Designing an antibody against an HMA domain

How does an antibody grip a largely helical surface where lysines, arginines and aspartates lie among small alanines? The charged groups are already comfortable in water, and the alanines offer little to hold. That is the problem posed by our target, an HMA domain-containing protein from Planctomycetota. Every structure and binding outcome here is computed rather than measured.

Here is the target: MKNRLLGFILILFTASATATNISTAQPVPEGMEKVHVDVKGMTCSKCQDKVQTALDALPDVRSVVVKWEQGTAELLVNKGSDHKELEEAIKRAGFTVSSIKCACKG

And here is our starting antibody Fv: VH: EVQLQQSGAELVKPGASVKLSCKASGYTSTYYFIHWVKQRPGQGLEWIGLIAYGSGRTYYNEKFKTRATLTVDKSSSTAYMQLSSLTSEDSAVYYCARDLGSYGYFNMDVWGTGTTVTVSS VL: QIVLTQSPALMAASPGEKVTITCSVSSSVSDNDLHWYQQKSETSPKPWIYGASNLFSGVPIRFSGSGSGTSYSLTISSLEAEDAATYYCQQFDPRNSTFGGGTKLEIK

Structure prediction before any mutation:
Amino acid sequence: MKNRLLGFILILFTASATATNISTAQPVPEGMEKVHVDVKGMTCSKCQDKVQTALDALPDVRSVVVKWEQGTAELLVNKGSDHKELEEAIKRAGFTVSSIKCACKG
Amino acid sequence: EVQLQQSGAELVKPGASVKLSCKASGYTSTYYFIHWVKQRPGQGLEWIGLIAYGSGRTYYNEKFKTRATLTVDKSSSTAYMQLSSLTSEDSAVYYCARDLGSYGYFNMDVWGTGTTVTVSS
Amino acid sequence: QIVLTQSPALMAASPGEKVTITCSVSSSVSDNDLHWYQQKSETSPKPWIYGASNLFSGVPIRFSGSGSGTSYSLTISSLEAEDAATYYCQQFDPRNSTFGGGTKLEIK
């Protein structure tokens, strides 16, 4: 039932343009967790692709979306995975992690 | 010390498929990439694609995307390239090459011995 | 699609001469992504220079690399007979890496 406080709700959104929680947000698959990484040093789309490729090489990473303009990587990883591997992969590719945030249950 | 041993020469008919192997030895980490590169006789190097050894994730040159399939078998430390619908234009030496993706660089620091594929009718 | 144009395609030089091989890139790339390989007849390519200017282990110090943006070069300060080979530049792109057409260097 979250479909249409159109006038009000749209004013509250400032994130990436159009991709909002319309209809349904994709639920996190069982056994997975979402991880948000802030990444410094990306100055172009090729930098984005290098970070994407580095993270894609990790077996615990199911998916990753890197946005160089925002300096972010949004990941879906196996629960219990070691988030230090994410930082290590980004460092190997030549970039810096400023934070890692997880909506993980403790 | 680190070596990429490639499978032996292949003689195949047009329209067939071939599966080439690339076995890594002398290296124990699973965090690396394998590139595949084509070289026709007397010609230059052409990039086919890469596979992340640890995850099996693949990226392809658009020219090869519909005919090439890159895979890994972690139990044998072997990467494979299957190339289908072969024509005479596919007669070439095929190299695999390792890329560590480290120190801020992505480069091919170890090359395999090459596999010659000859497509003849 | 990024095109790398090497010049000259073929050259010959005498031992002791300075040799410069160029790689022109159709649009600007990071020098971190520009690499060189040496290939001798009937053998696999060898890694030679990475990130435009860094020598791989075992490469003689008479070799150097330079450049940025769209213009890169490989220089041999004093040519030796063993340097006869074909040299390829390469730009790394995880979606579509490309090689130059090669420069064949022969000894006079």

Numbering runs sequentially along each chain, without an antibody numbering scheme.

We begin in CDR-H2. Predicted binding after heavy-chain p.Ser55Gly is far worse than that of the starting design. The serine hydrogen-bonds to the backbone of target Asp56 and rests against Ala57, while glycine only grazes that stretch. Losing the hydroxyl, and perhaps loosening the loop, probably accounts for the cost. We keep serine.

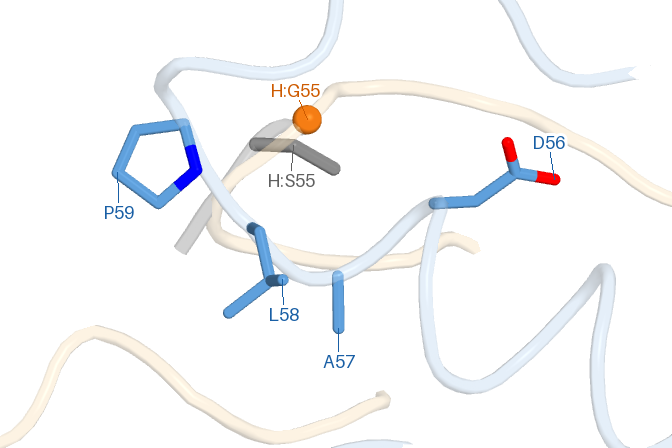
Heavy-chain p.Ser55Gly beside target Asp56, Ala57, Leu58 and Pro59, with the old residue gray, the new one orange and the target blue. Here and below, any dashes link polar atoms that lie close in one sampled model; the description keeps to bonds found in a majority of the models.

Once heavy-chain p.Ser102Asp is introduced in CDR-H3, the antibody is predicted to bind more tightly. Serine hardly reaches target Arg92, whereas aspartate lies against it and forms a salt bridge. Either the charge or the closer contact could be helping. This becomes the best design so far.

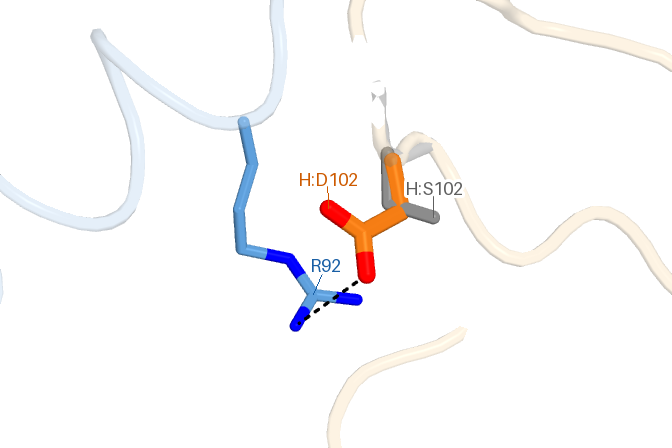
Heavy-chain p.Ser102Asp beside target Arg92.

Now we evaluate heavy-chain p.Asp102Gln, and the modelled binding is about as tight as that of the best design so far. Glutamine gives up the salt bridge but still leans on target Arg92, which suggests that contact matters more here than charge. Aspartate stays.

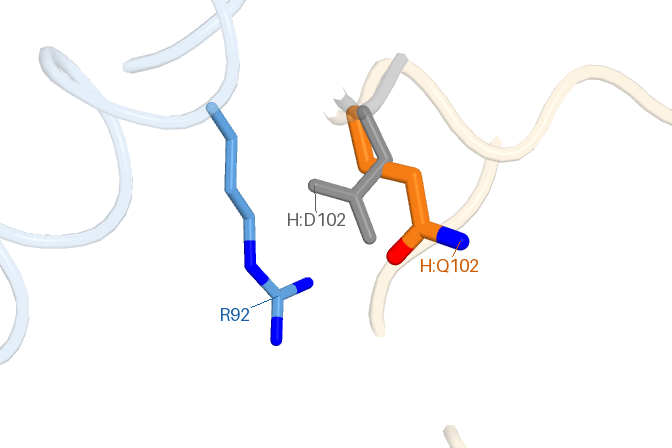
Heavy-chain p.Asp102Gln beside target Arg92.

The heavy-chain p.Leu100Val design looks, by prediction, like a worse binder than the best so far. This CDR-H3 leucine hydrogen-bonds through its backbone to target Arg92, and valine makes no lasting contact. Valine branches right next to the backbone, so it may shift the loop out of position. We retain leucine.

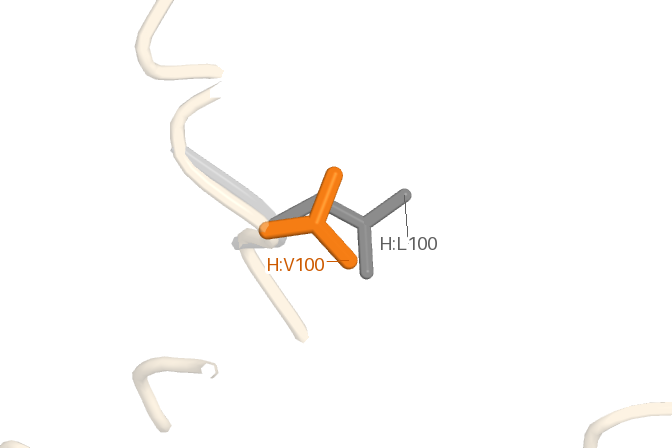
Heavy-chain p.Leu100Val, with no target residue near enough to be drawn.

With heavy-chain p.Gly54Asn + light-chain p.Asp33Ser in place, the antibody is predicted to fall far short of the best design so far. The CDR-H2 glycine only skims target Ala57 and Pro59, while the CDR-L1 aspartate forms salt bridges with target Lys46 and Lys50. The mutant cannot be placed reliably on the target. Lost charge pairing is a plausible cause, but this design cannot separate the mutations, and we carry neither forward.

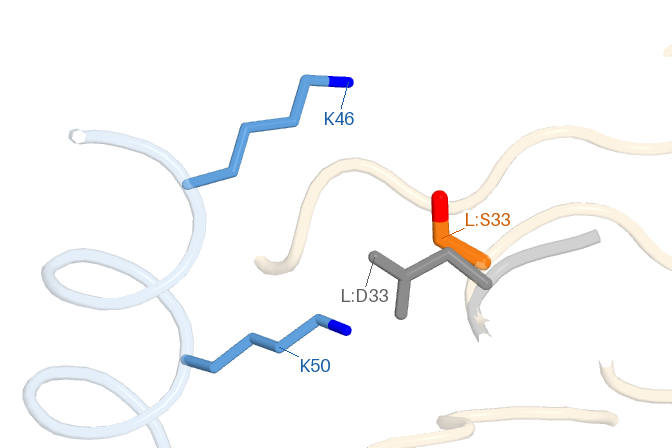
Light-chain p.Asp33Ser with target Lys46 and Lys50.

Computed binding after heavy-chain p.Gly101Ala is better than that of the best design so far. In CDR-H3, glycine just brushes target Arg92 and Ala93, but with alanine the backbone hydrogen-bonds to Arg92. The methyl group may restrict the loop to a suitable shape. Although light-chain Phe92 loses its contact with target Lys50, we adopt the alanine.

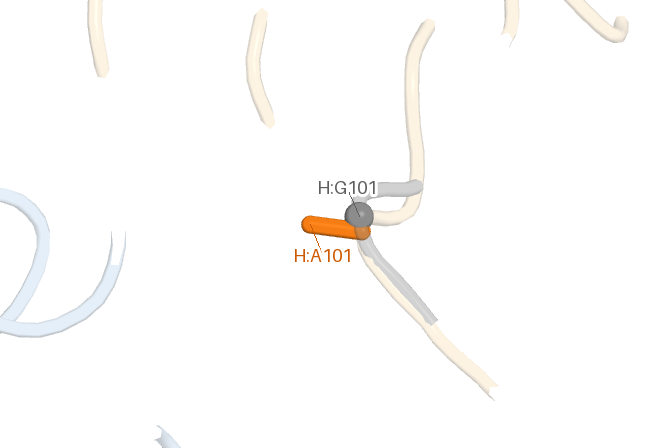
Heavy-chain p.Gly101Ala, shown without any target residues.

Once we make heavy-chain p.Phe106Arg, the antibody is expected to bind far more loosely. This CDR-H3 phenylalanine sits against target Lys50 and Ala93. We have no trustworthy structure for the mutant complex, but replacing a nonpolar ring with a positive charge beside a lysine is likely to be unfavorable. The mutation is dropped.

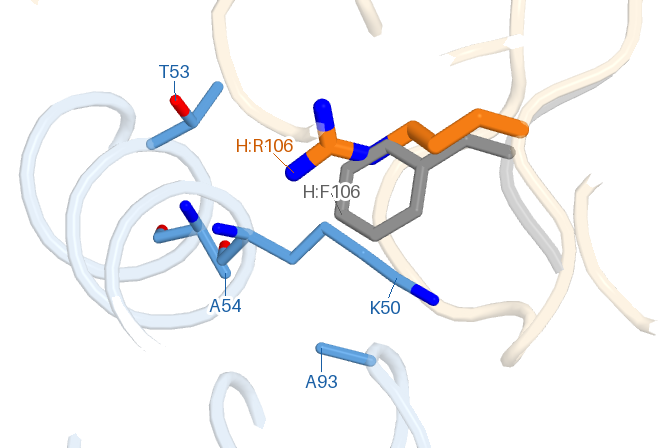
Heavy-chain p.Phe106Arg laid onto the earlier design's pose, with target Lys50, Thr53, Ala54 and Ala93.

Next comes heavy-chain p.Ala52Leu + light-chain p.Asp33Tyr, which gives a far looser predicted binder than the best design so far. The small CDR-H2 alanine fits against target Ala57, and the aspartate pairs with target Lys46 and Lys50. Leucine may crowd its neighbors, and tyrosine removes the negative charge. With the mutant's placement uncertain, we cannot divide the blame, and both are discarded.

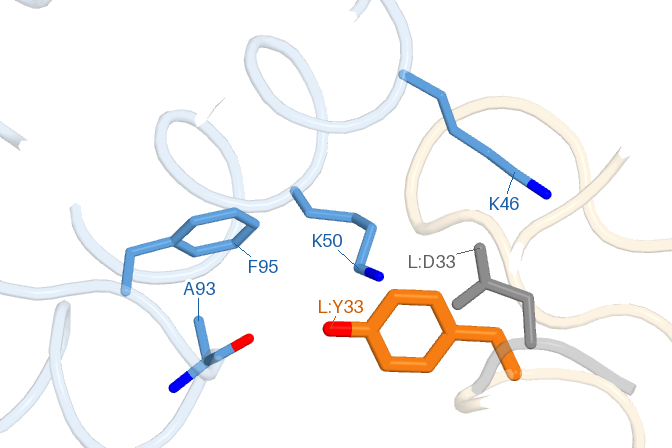
Light-chain p.Asp33Tyr laid onto the earlier design's pose, with target Lys46, Lys50, Ala93 and Phe95.

The heavy-chain p.Arg57Lys + p.Ala101Phe design looks like a worse binder in the model than the best so far. In CDR-H2, arginine hydrogen-bonds to the target backbone at Asp56, Val61 and Arg62, while lysine merely touches Asp56. Phenylalanine preserves the backbone bond to target Arg92 and adds contact with Lys50, Ala54 and Ala93, though heavy-chain Tyr31 parts from target Ala89. The lost hydrogen bonds may outweigh the new packing, but either mutation could be responsible. We keep neither.

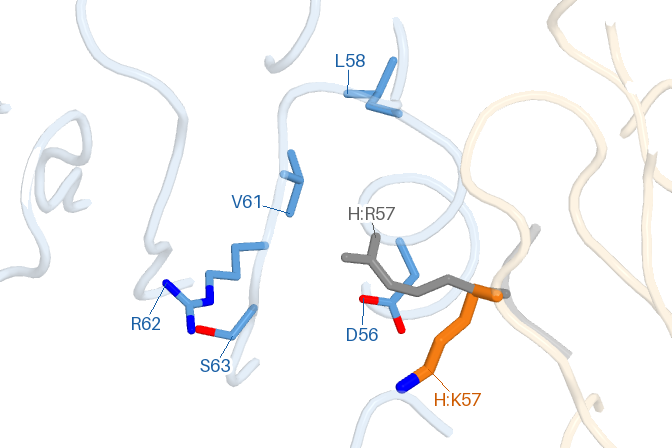
Heavy-chain p.Arg57Lys with target Asp56, Leu58, Val61, Arg62 and Ser63.

With heavy-chain p.Ser55Glu in place, the antibody is predicted to underperform the best design so far by a wide margin. Serine's hydrogen bonds to target Asp56 and Ala57 give way to a contact with Pro59. Heavy-chain Arg57 and Tyr103 also lose their bonds to the backbones of target Arg62 and Arg92, respectively. Taken with the glycine result, this suggests a place for a short hydrogen-bond donor, and serine remains.

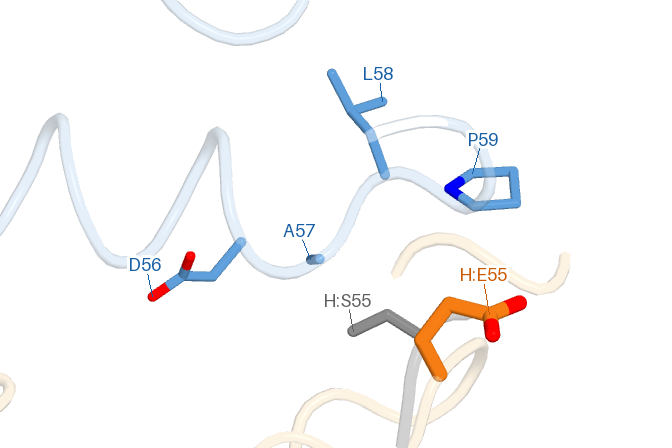
Heavy-chain p.Ser55Glu with target Asp56, Ala57, Leu58 and Pro59.

Once heavy-chain p.Tyr103Asp + p.Phe106Trp goes into CDR-H3, the modelled antibody binds more tightly. Tryptophan keeps the contacts with target Lys50 and Ala93, extends to Thr53 and Ala54, and hydrogen-bonds to the Ala93 backbone. Position 103 loses its backbone bond to target Arg92, and heavy-chain Asp102 loses its packing and salt bridge there. Light-chain Phe92 settles back against target Lys50, while light-chain Asp33 keeps only its salt bridge to that lysine. The larger ring with its NH donor is an attractive explanation, but neither mutation is tested alone. We carry both forward.

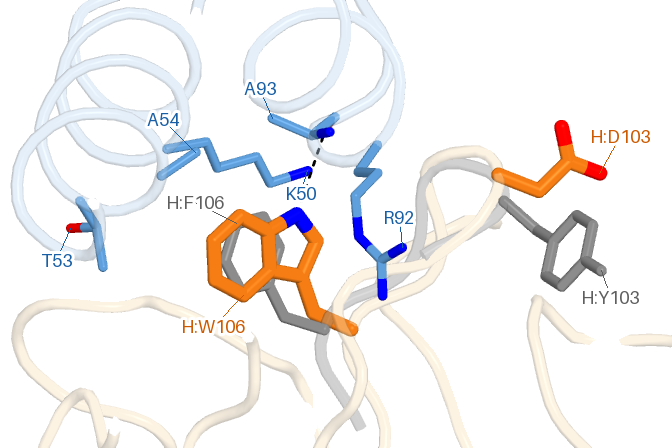
Heavy-chain p.Tyr103Asp + p.Phe106Trp with target Lys50, Thr53, Ala54, Arg92 and Ala93.

We turn to heavy-chain p.Leu50Met, and predicted binding is about level with the best design so far. Either side chain at this CDR-H2 position scarcely meets target Thr53. Heavy-chain Asp102 and Asp103 recover contacts with target Arg92, while heavy-chain Tyr59 loses its hydrogen bond to target Asp56, so the changes may cancel. Leucine stays.

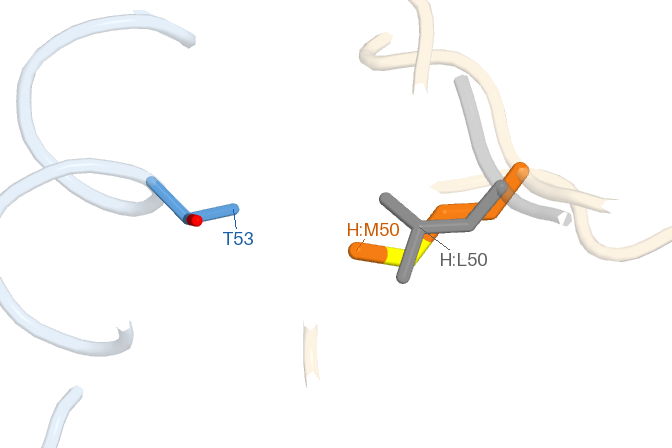
Heavy-chain p.Leu50Met beside target Thr53.

The heavy-chain p.Tyr31Ala design looks like a weaker binder in the calculation than the best so far. This CDR-H1 tyrosine spans target Ala57, Leu58, Ala89 and Arg92 and hydrogen-bonds to the Ala54 backbone. Alanine only grazes Arg92, and heavy-chain Ala101 loses its bond to that residue too. A methyl group seems too small to bridge the helices, so we retain tyrosine.

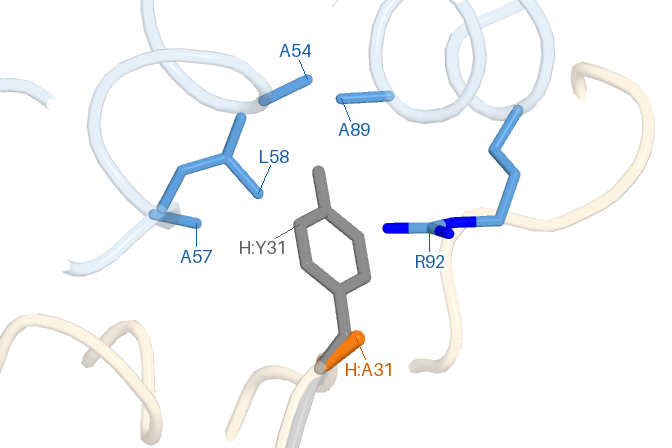
Heavy-chain p.Tyr31Ala with target Ala54, Ala57, Leu58, Ala89 and Arg92.

With light-chain p.Asp33Ser alone, the antibody is predicted to trail the best design so far by a long way. The mutant has no dependable placement, but neutral serine cannot replace the salt bridges to target Lys46 and Lys50. This mutation could therefore be enough to explain the earlier paired design that included it. We keep aspartate.

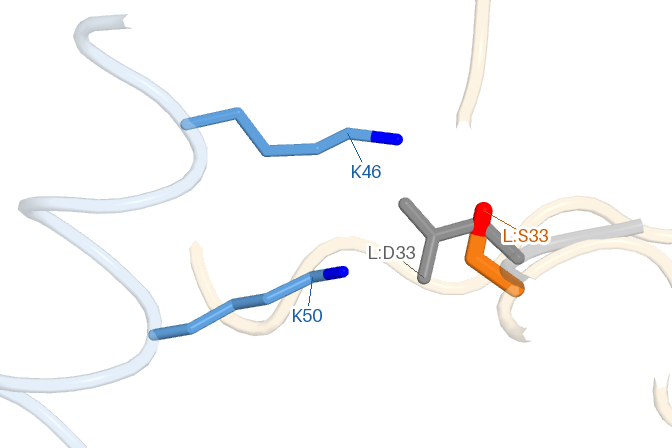
Light-chain p.Asp33Ser laid onto the earlier design's pose, with target Lys46 and Lys50.

Predicted binding after heavy-chain p.Ser55Ala + p.Arg57Trp is worse than that of the best design so far. Alanine still touches target Ala57, and tryptophan touches Asp56. Gone are serine's hydrogen bonds, along with arginine's salt bridge to target Asp56 and its bond to the Arg62 backbone. Packing alone seems a poor substitute, though we cannot tell each mutation's share. Neither is adopted.

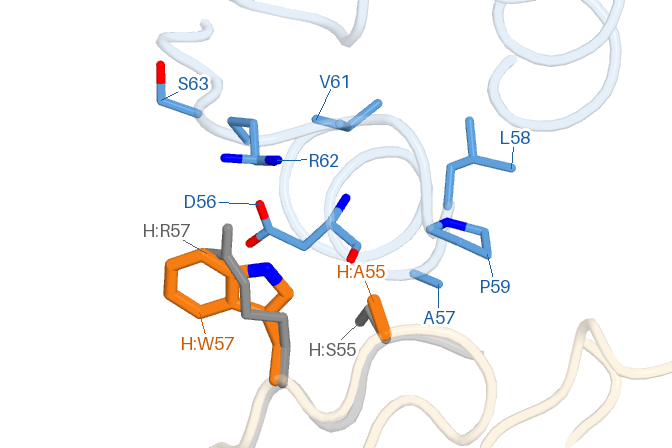
Heavy-chain p.Ser55Ala + p.Arg57Trp with target Asp56, Ala57, Leu58, Pro59, Val61, Arg62 and Ser63.

The best design overall carries heavy-chain p.Gly101Ala + p.Ser102Asp + p.Tyr103Asp + p.Phe106Trp. It is predicted to bind far better than the start, and its interface is modelled with confidence.

Here is its sequence: VH: EVQLQQSGAELVKPGASVKLSCKASGYTSTYYFIHWVKQRPGQGLEWIGLIAYGSGRTYYNEKFKTRATLTVDKSSSTAYMQLSSLTSEDSAVYYCARDLADDGYWNMDVWGTGTTVTVSS VL: QIVLTQSPALMAASPGEKVTITCSVSSSVSDNDLHWYQQKSETSPKPWIYGASNLFSGVPIRFSGSGSGTSYSLTISSLEAEDAATYYCQQFDPRNSTFGGGTKLEIK

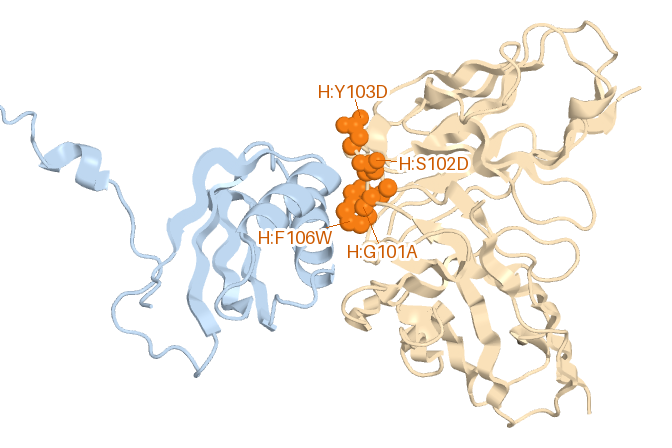
The final complex, with the target pale blue, the antibody pale orange and the side chains that differ from the start as orange spheres.

So what does this target want? The predictions favor broad aromatic side chains that cover its alanines and also hydrogen-bond to its backbone: tyrosine at heavy-chain 31 and, probably, tryptophan at 106. They favor a negative charge at light-chain 33, facing target Lys46 and Lys50. Around target Asp56, they favor the short hydroxyl of heavy-chain Ser55 and, less certainly, the guanidinium of heavy-chain Arg57. Near target Arg92, they favor heavy-chain Leu100 and Ala101, which bond through their backbones, and aspartate or glutamine at 102.

The same predictions argue against removing that light-chain charge or trading the CDR-H2 hydrogen bonds for packing alone. On the heavy chain, they also warn us off alanine at 31, glycine or glutamate at 55, valine at 100 and arginine at 106.